# Tuning a minibinder against a DUF305 protein

The target is a DUF305 domain-containing protein from Pseudomonadota.

Target sequence: MGGMKGMEGKPGMGGMPGMGDMQHMPMMQPTAANPFPPAEMHMHMAMMHATGADANETYVRKMIEHHRGAIAMSRLVVARSKDTRVLRLANQDIAAQTRDIVGLQAWLSQHGKTAQ

Starting minibinder: MSLLERLIKALKKLLKKLKKKDSDVDEIEREFFAIMQEAIDETPYEPSQVKLKKLLIELVLKANKSLDDDSREELIKAIEKVIEELEKFAEEQ

Folding the sequences together gives this model.
């Protein structure tokens, strides 16, 4: 009861009211067959908060967080899979998306922006 | 010891382990990529370090692409190539 009222009245860095509530929805609960929902939710929240001074900077910052989320999901696969071919696909994706993040961060640096 | 020197040392140790006939090739492959990814994560994105970070990423991509047969010999060759490129980079510093 009081927790929701407190969230309404407190502006600031804590801009994720209801994150815990969404974590309890059936489709958000990890299972052996689908361990990804917590990482997916985290990625979407990180993307929502990744903003900049204009659409170009906002796009770059959101894409960095999107790629970080994809990497996080690929790491779950690397930690769990016994299938060599799936492991190689996941390792490929981690490295390739890390490379893309390097380019996105370079754009920020080249335009006098702080790193994401 | 620099990150690059620690990485080369760790990979040489892993290669020695891999060359033993009783070693688990699949587990060593997992270790190899984990070592490389950790090195990438530890290399900051800064002008002084970004060249190394890009090299590490390229080496992981090339090594992963080279592993077709799931054989010990393919993994040995992949790790040897990575060590060779890292030593070449270290000599140029």
């Amino acid at each position: 009861m009081g927790g929701m009222k407190g969230m309404e009245g407190k502006p600031g860095m804590g801009g994720m009211p209801g994150m815990g509530d969404m974590q309890h929805m059936p489709m958000m609960q990890p299972t052996a067959a689908n361990p990804f929902p917590p990482a997916e939710m985290h990625m979407h929240m990180a993307m929502m908060h990744a903003t900049g001074a204009d659409a170009n900077e906002t796009y770059v910052r959101k894409m960095i967080e999107h790629h970080r989320g994809a990497i996080a999901m690929s790491r779950l696969v690397v930690a769990r899979s016994k299938d060599t071919r799936v492991l190689r696909l996941a390792n490929q994706d981690i490295a390739a998306q890390t490379r893309d993040i390097v380019g996105l961060q370079a754009w920020l640096s080249q335009h006098g922006k702080t790193a994401q | 010891m620099s990150l690059l020197e620690r990485l080369i040392k760790a990979l040489k140790k892993l290669l020695k382990k891999l060359k033993k006939k009783d070693s688990d090739v699949d587990e060593i492959e997992r270790e190899f990529f984990a070592i490389m990814q950790e090195a990438i994560d530890e290399t900051p994105y800064e002008p002084s370090q970004v060249k190394l970070k890009k090299l590490l990423i390229e080496l992981v991509l090339k090594a992963n692409k080279s592993l077709d047969d799931d054989s010990r010999e393919e993994l040995i060759k992949a790790i040897e190539k990575v060590i060779e490129e890292l030593e070449k980079f270290a000599e140029e510093q």

All structures and binding effects here are computed rather than measured, so any of them may be mistaken.

## 1. Lys54Leu

With Lys54Leu, predicted affinity rises. Position 54 sits on the binder's third helix, where both the old lysine and the new leucine rest against the target's Val102. Valine offers only a small nonpolar surface, and leucine's branched hydrocarbon probably covers it better than a flexible chain with a charged tip. This variant becomes the current lead.

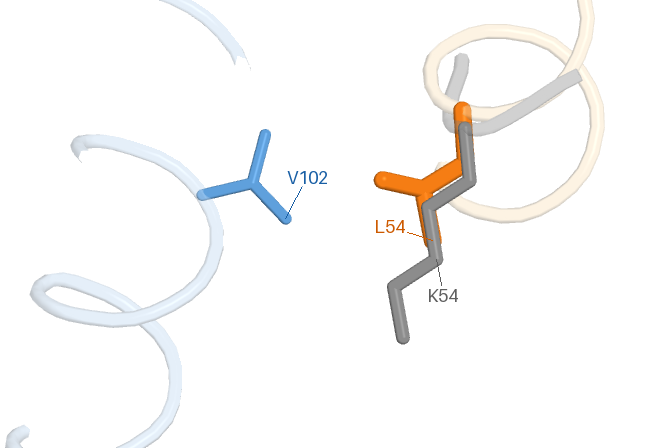
Lys54Leu beside the target's Val102, with the old side chain in gray, the new one in orange and target residues in blue. Here and below, any dashes link polar atoms that lie close in one sampled model; the description keeps to bonds found in a majority of the models.

## 2. Arg30Lys + Glu58Arg

The pair Arg30Lys + Glu58Arg ranks far lower than the current lead. Arg30, on the binder's second helix, had been hydrogen bonding to the backbone of the target's Val78 and Ser81, while Glu58, on the third helix, formed a salt bridge with the target's Arg99. The variant has no reliably predicted binding position, so its new contacts are unknown.

Lysine cannot reproduce arginine's broad array of hydrogen bond donors, and an arginine at 58 would face a like charge. Either could be responsible, and neither is kept.

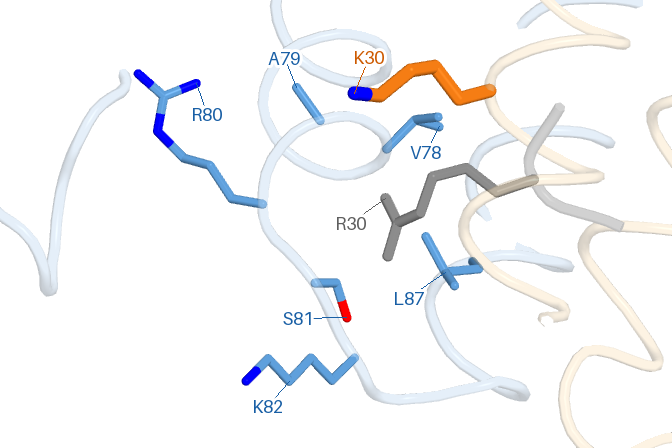
Arg30Lys, with the variant laid onto the earlier design's pose, near the target's Val78, Ser81 and Leu87.

## 3. Arg30Leu + Tyr45Arg

Combining Arg30Leu + Tyr45Arg is expected to hurt binding badly. Once again, where the binder sits becomes uncertain. A leucine side chain cannot make Arg30's hydrogen bonds to the target backbone. Tyr45, in a binder loop, had lain against the target's Val102, Gln105 and Ala106 and hydrogen bonded to the Ala106 backbone, and arginine replaces its aromatic ring with a flexible, charged chain. Both losses are plausible causes, but this variant cannot separate them.

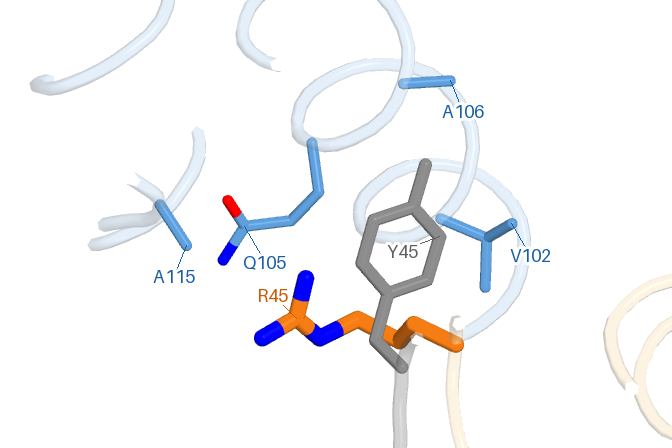
Tyr45Arg with the target's Val102, Gln105, Ala106 and Ala115.

## 4. Asp70Glu

Asp70Glu leaves the ranking about where it was. The aspartate, in the loop after the binder's third helix, forms a salt bridge with the target's Arg88. Glutamate carries the same charge on a longer chain and settles against the target's Thr84 instead. Giving up the bridge at so little cost suggests that it contributes only modestly. The current lead keeps Asp70.

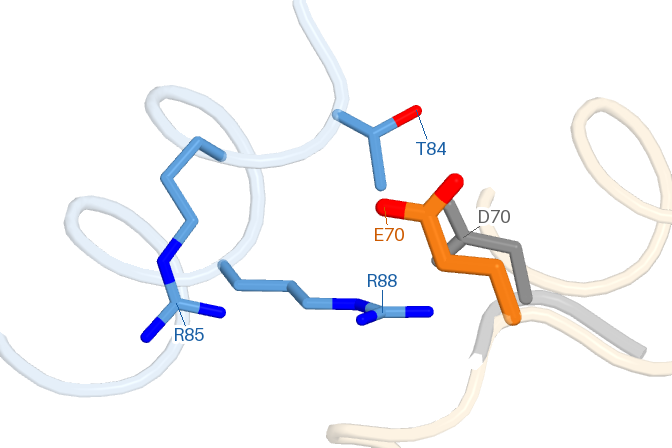
Asp70Glu among the target's Thr84, Arg85 and Arg88.

## 5. Glu58Tyr

Predicted affinity falls sharply with Glu58Tyr. The mutation removes the acid that paired with the target's Arg99 and puts a bulky, neutral ring in its place, leaving no dependable model of the complex.

This time position 58 changes alone, so the loss can be assigned to it. Together with the arginine tried in variant 2, the result suggests that the binder needs a negative charge opposite Arg99, though the size of both replacements could also matter. Glu58 stays.

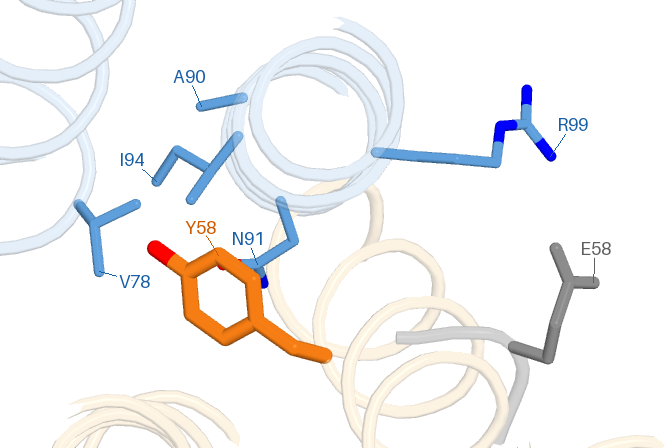
Glu58Tyr, with the variant laid onto the earlier design's pose and the target's Val78, Ala90, Asn91, Ile94 and Arg99 drawn.

## 6. Leu52Phe + Asp69Gly

The variant carrying Leu52Phe + Asp69Gly ranks higher. Position 52, on the binder's third helix, has no lasting contact with the target as either leucine or phenylalanine. Asp69, in the following loop, had none either, but Gly69 hydrogen bonds through its backbone to the target's Arg88.

Glycine can adopt backbone angles that other residues find awkward, which may let the loop turn toward the arginine. Phe52 could also be improving the binder's internal packing, so the credit belongs to the pair. Both mutations join the current lead.

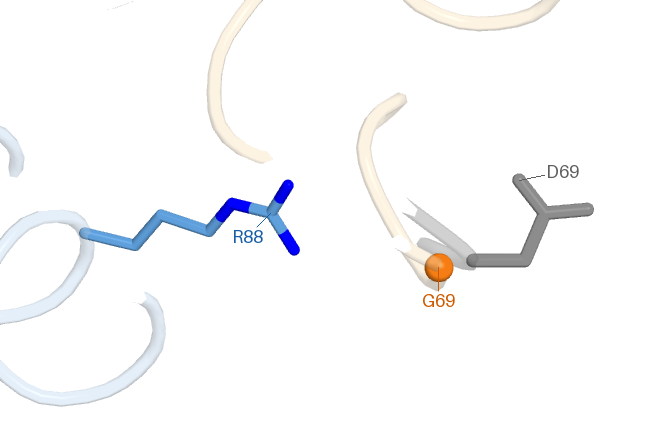
Asp69Gly next to the target's Arg88.

## 7. Asp41Trp

Asp41Trp is expected to weaken binding considerably. On the binder's second helix, Asp41 forms a salt bridge with the target's Arg75. Tryptophan still lies against that arginine but has no charge to pair with it, and elsewhere the binder's Arg30 loses its hydrogen bond to the backbone of the target's Val78.

Aromatic rings can interact well with arginine, yet here the small acid seems the better partner. The large ring may also nudge the helix out of place. The mutation is dropped.

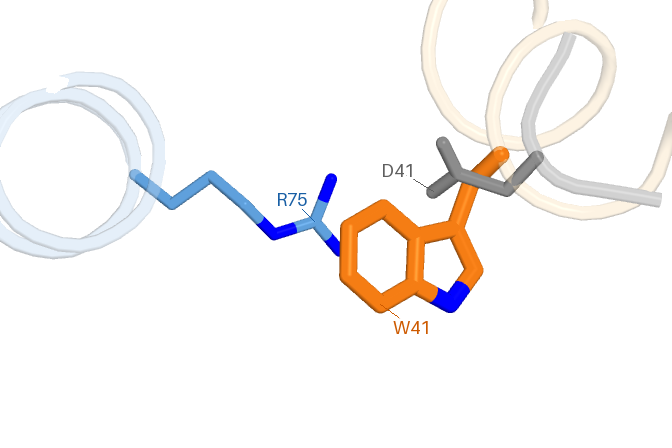
Asp41Trp beside the target's Arg75.

## 8. Lys62Glu

Lys62Glu makes little difference to predicted affinity. Although position 62 lies on the binder's third helix, close in sequence to several interface residues, neither side chain keeps in touch with the target. That probably explains why even a charge reversal passes unnoticed. The current lead retains the lysine.

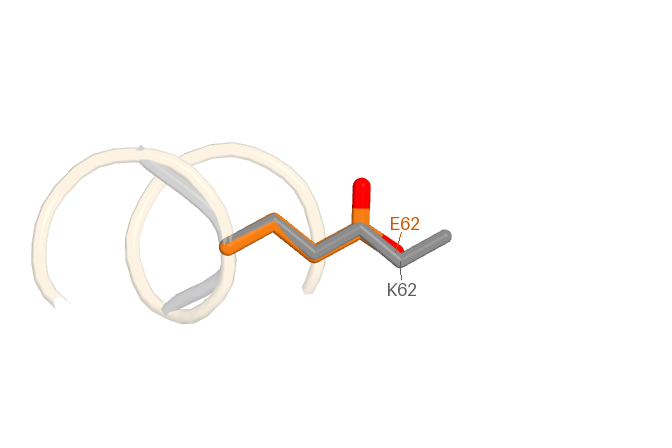
Lys62Glu, with no target residue close enough to be drawn.

## 9. Phe33Tyr + Leu67Glu

With Phe33Tyr + Leu67Glu, the design ranks much lower. On the binder's second helix, Tyr33 meets the target's Asn91 just as the phenylalanine did. The visible disruption is in the loop, where Leu67 had leaned on the target's Arg88 and hydrogen bonded to it through its own backbone. Glu67 instead forms a salt bridge with the target's Arg85.

The binder also loses the Gly69 hydrogen bond and the Asp70 salt bridge to Arg88. The new charge pair may draw the loop away from a better arrangement, although the tyrosine's added hydroxyl could share the blame. Neither mutation is carried forward.

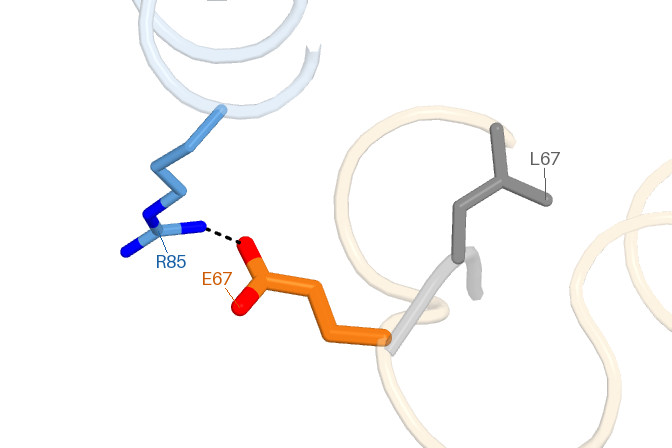
Leu67Glu near the target's Arg85, with the old binder laid onto the new pose.

## 10. Asn64Asp

Asn64Asp brings a steep fall in predicted affinity. Asn64, near the end of the binder's third helix, rests against the target's Arg88 and hydrogen bonds to its backbone. With aspartate there, the binder's placement can no longer be predicted with confidence.

An acid near an arginine might look attractive, but this hydrogen bond involves the backbone. Asparagine's amide can donate to a carbonyl oxygen, whereas aspartate's carboxylate can only accept. Losing that donor is the likely problem, and Asn64 remains.

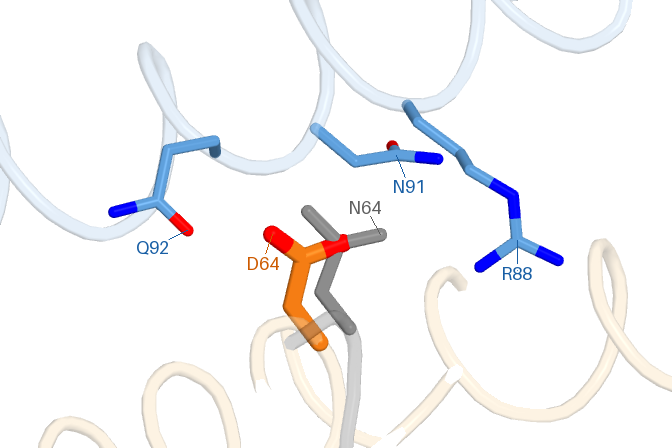
Asn64Asp with the target's Arg88, Asn91 and Gln92.

## 11. Leu54Glu

The Leu54Glu variant ranks lower than the current lead. Glutamate still touches the target's Val102, as leucine does, but gains no salt bridge with the target's nearby Arg99. Both charged residues seen at this position, lysine and glutamate, now trail leucine, which supports the idea that Val102 is best met by a nonpolar side chain.

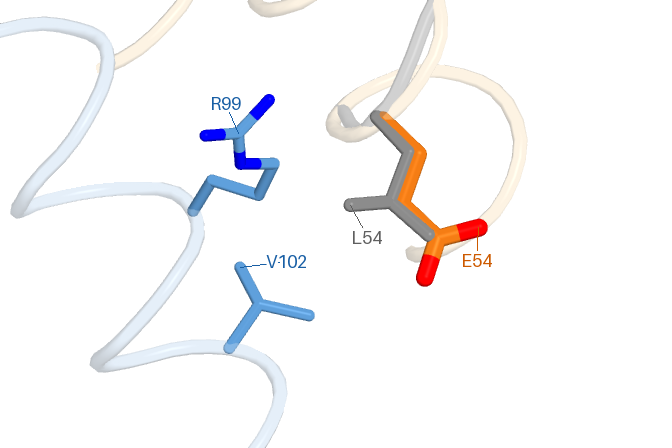
Leu54Glu near the target's Arg99 and Val102.

## 12. Lys53Ala

Lys53Ala is expected to hurt binding. Lys53, on the binder's third helix, also lies against the target's Val102, presumably using the hydrocarbon stretch of its side chain. Alanine is too short to maintain the contact. Being nonpolar is apparently not enough if a residue cannot reach its partner, so the lysine stays.

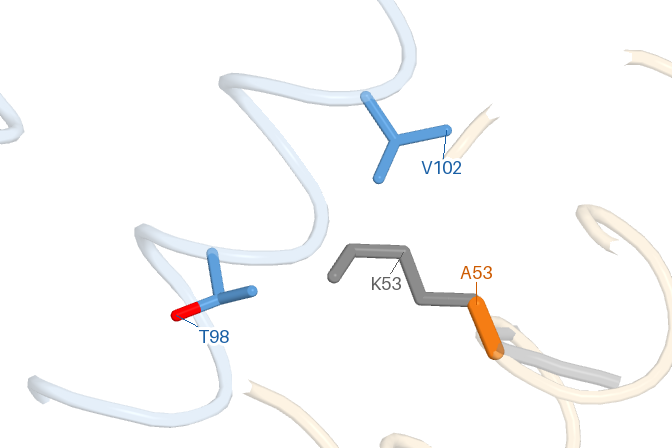
Lys53Ala by the target's Thr98 and Val102.

## 13. Leu67Gln

On its own, Leu67Gln ranks far lower. Glutamine still lies along the target's Arg88, but the backbone hydrogen bonds to that arginine from binder positions 67 and 69 both disappear. Farther away, the binder's Ile57 loses contact with the target's Ala95. A new hydrogen bond between the binder's Asn64 and the target's Gln92 does not make up the difference.

As with the glutamate in variant 9, a polar side chain at 67 coincides with a weaker hold on Arg88. Leucine probably keeps the loop in the shape its backbone needs for these bonds, and it is retained.

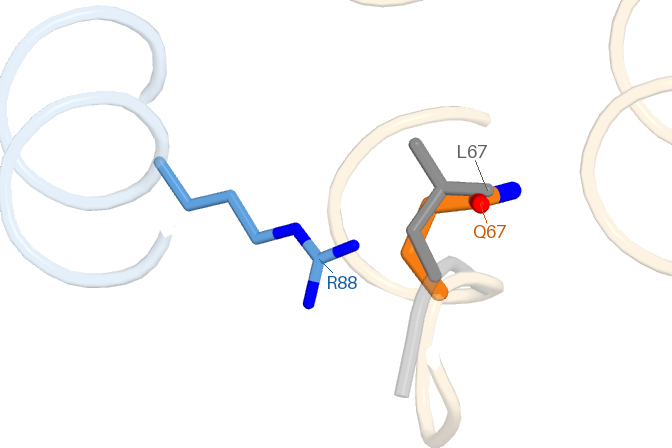
Leu67Gln alongside the target's Arg88.

## 14. Gln37Phe

Gln37Phe is expected to help binding. From the binder's second helix, Gln37 touched the target's Ile94. Phenylalanine keeps that contact and extends across Asn91 and Ala95 on the same target helix. Its flat, nonpolar ring likely covers the isoleucine and alanine better than a polar amide can.

The binder's Arg30 gives up its hydrogen bond to the backbone of the target's Ser81, but the design comes out ahead regardless. This variant is the new current lead.

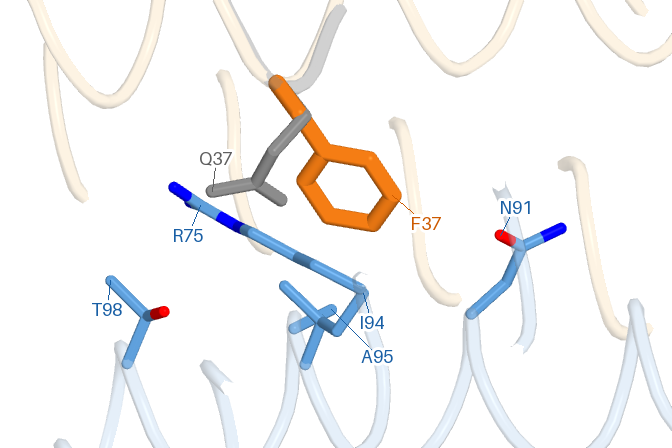
Gln37Phe with the target's Arg75, Asn91, Ile94, Ala95 and Thr98.

## 15. Leu54Phe

Predicted affinity falls with Leu54Phe. The ring reaches the target's Arg99 as well as Val102, and the binder's Arg30 regains its hydrogen bond to the target's Ser81. However, the binder's Ile57 loses its contact with the target's Ala95.

The larger side chain may shift the third helix enough to loosen its fit. Taken together, the variants at 54 suggest a site that prefers a nonpolar residue of moderate size, and leucine keeps its place.

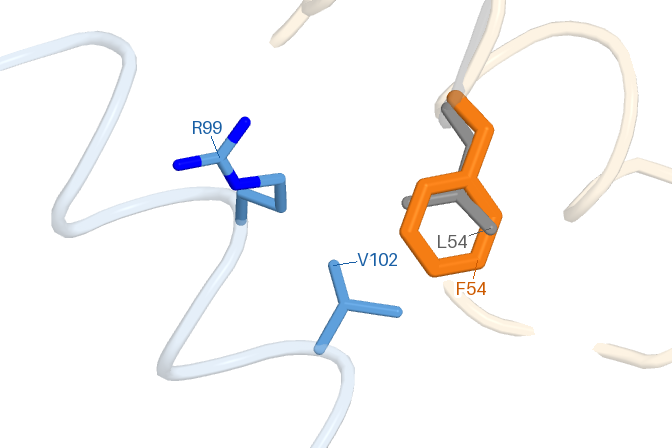
Leu54Phe near the target's Arg99 and Val102.

## 16. Asp68Asn

The ranking is essentially unchanged by Asp68Asn. This binder loop residue only grazes the target's Arg88 in either form, so its charge seems to matter little. Meanwhile, the binder's Arg30 trades its contact with the target's Leu87 for a hydrogen bond to the Ser81 backbone, with no clear net effect. Asp68 stays.

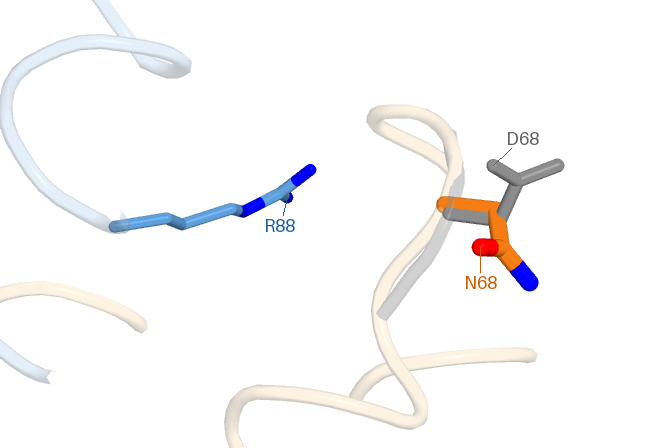
Asp68Asn near the target's Arg88.

## 17. Asp70Asn

Asp70Asn neither raises nor lowers predicted affinity appreciably. The neutral amide gives up the salt bridge with the target's Arg88 and just brushes that residue and Thr84. The binder's Leu67 also stops resting against Arg88, and the contacts do not explain why this costs so little. As in variant 4, the bridge from position 70 appears dispensable. The current lead is unchanged.

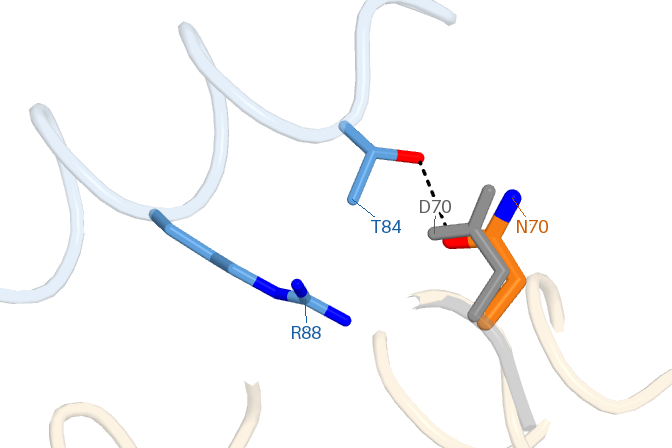
Asp70Asn with the target's Thr84 and Arg88.

## What this target wants from a binder

The best design is variant 14, which carries Gln37Phe + Leu52Phe + Lys54Leu + Asp69Gly. It ranks far higher than the starting minibinder, and its interface is predicted with confidence.

Final sequence: MSLLERLIKALKKLLKKLKKKDSDVDEIEREFFAIMFEAIDETPYEPSQVKFKLLLIELVLKANKSLDGDSREELIKAIEKVIEELEKFAEEQ

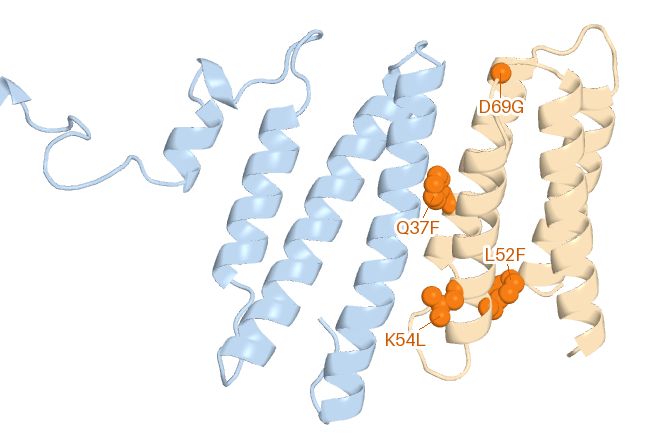
The final complex, with the target in pale blue, the binder in pale orange and the side chains that differ from the start as orange spheres.

The predictions favor well-fitted nonpolar cover along the target helix from Asn91 to Val102. The binder's Phe37 spans Asn91, Ile94 and Ala95, with Phe33, Ile57, Val60 and Leu61 completing that surface. At Val102, they favor leucine at binder position 54 over charged or bulkier residues, and a side chain at 53 long enough to reach. Tyr45 covers this end too, though neither it nor Arg30 was changed alone.

They also favor acids at binder positions 41 and 58, opposite the target's Arg75 and Arg99. Aromatic replacements are best avoided at both.

Around the target's Arg88, backbone hydrogen bonds appear to matter more than added negative charge. The preferred arrangement has an amide at binder position 64, leucine rather than a polar residue at 67, and glycine at 69, whose benefit was seen only together with Phe52. The binder's Glu29 and Asp70 both pair with Arg88, but Glu29 was never varied, and position 70 tolerates the substitutions tried, as do 62 and 68.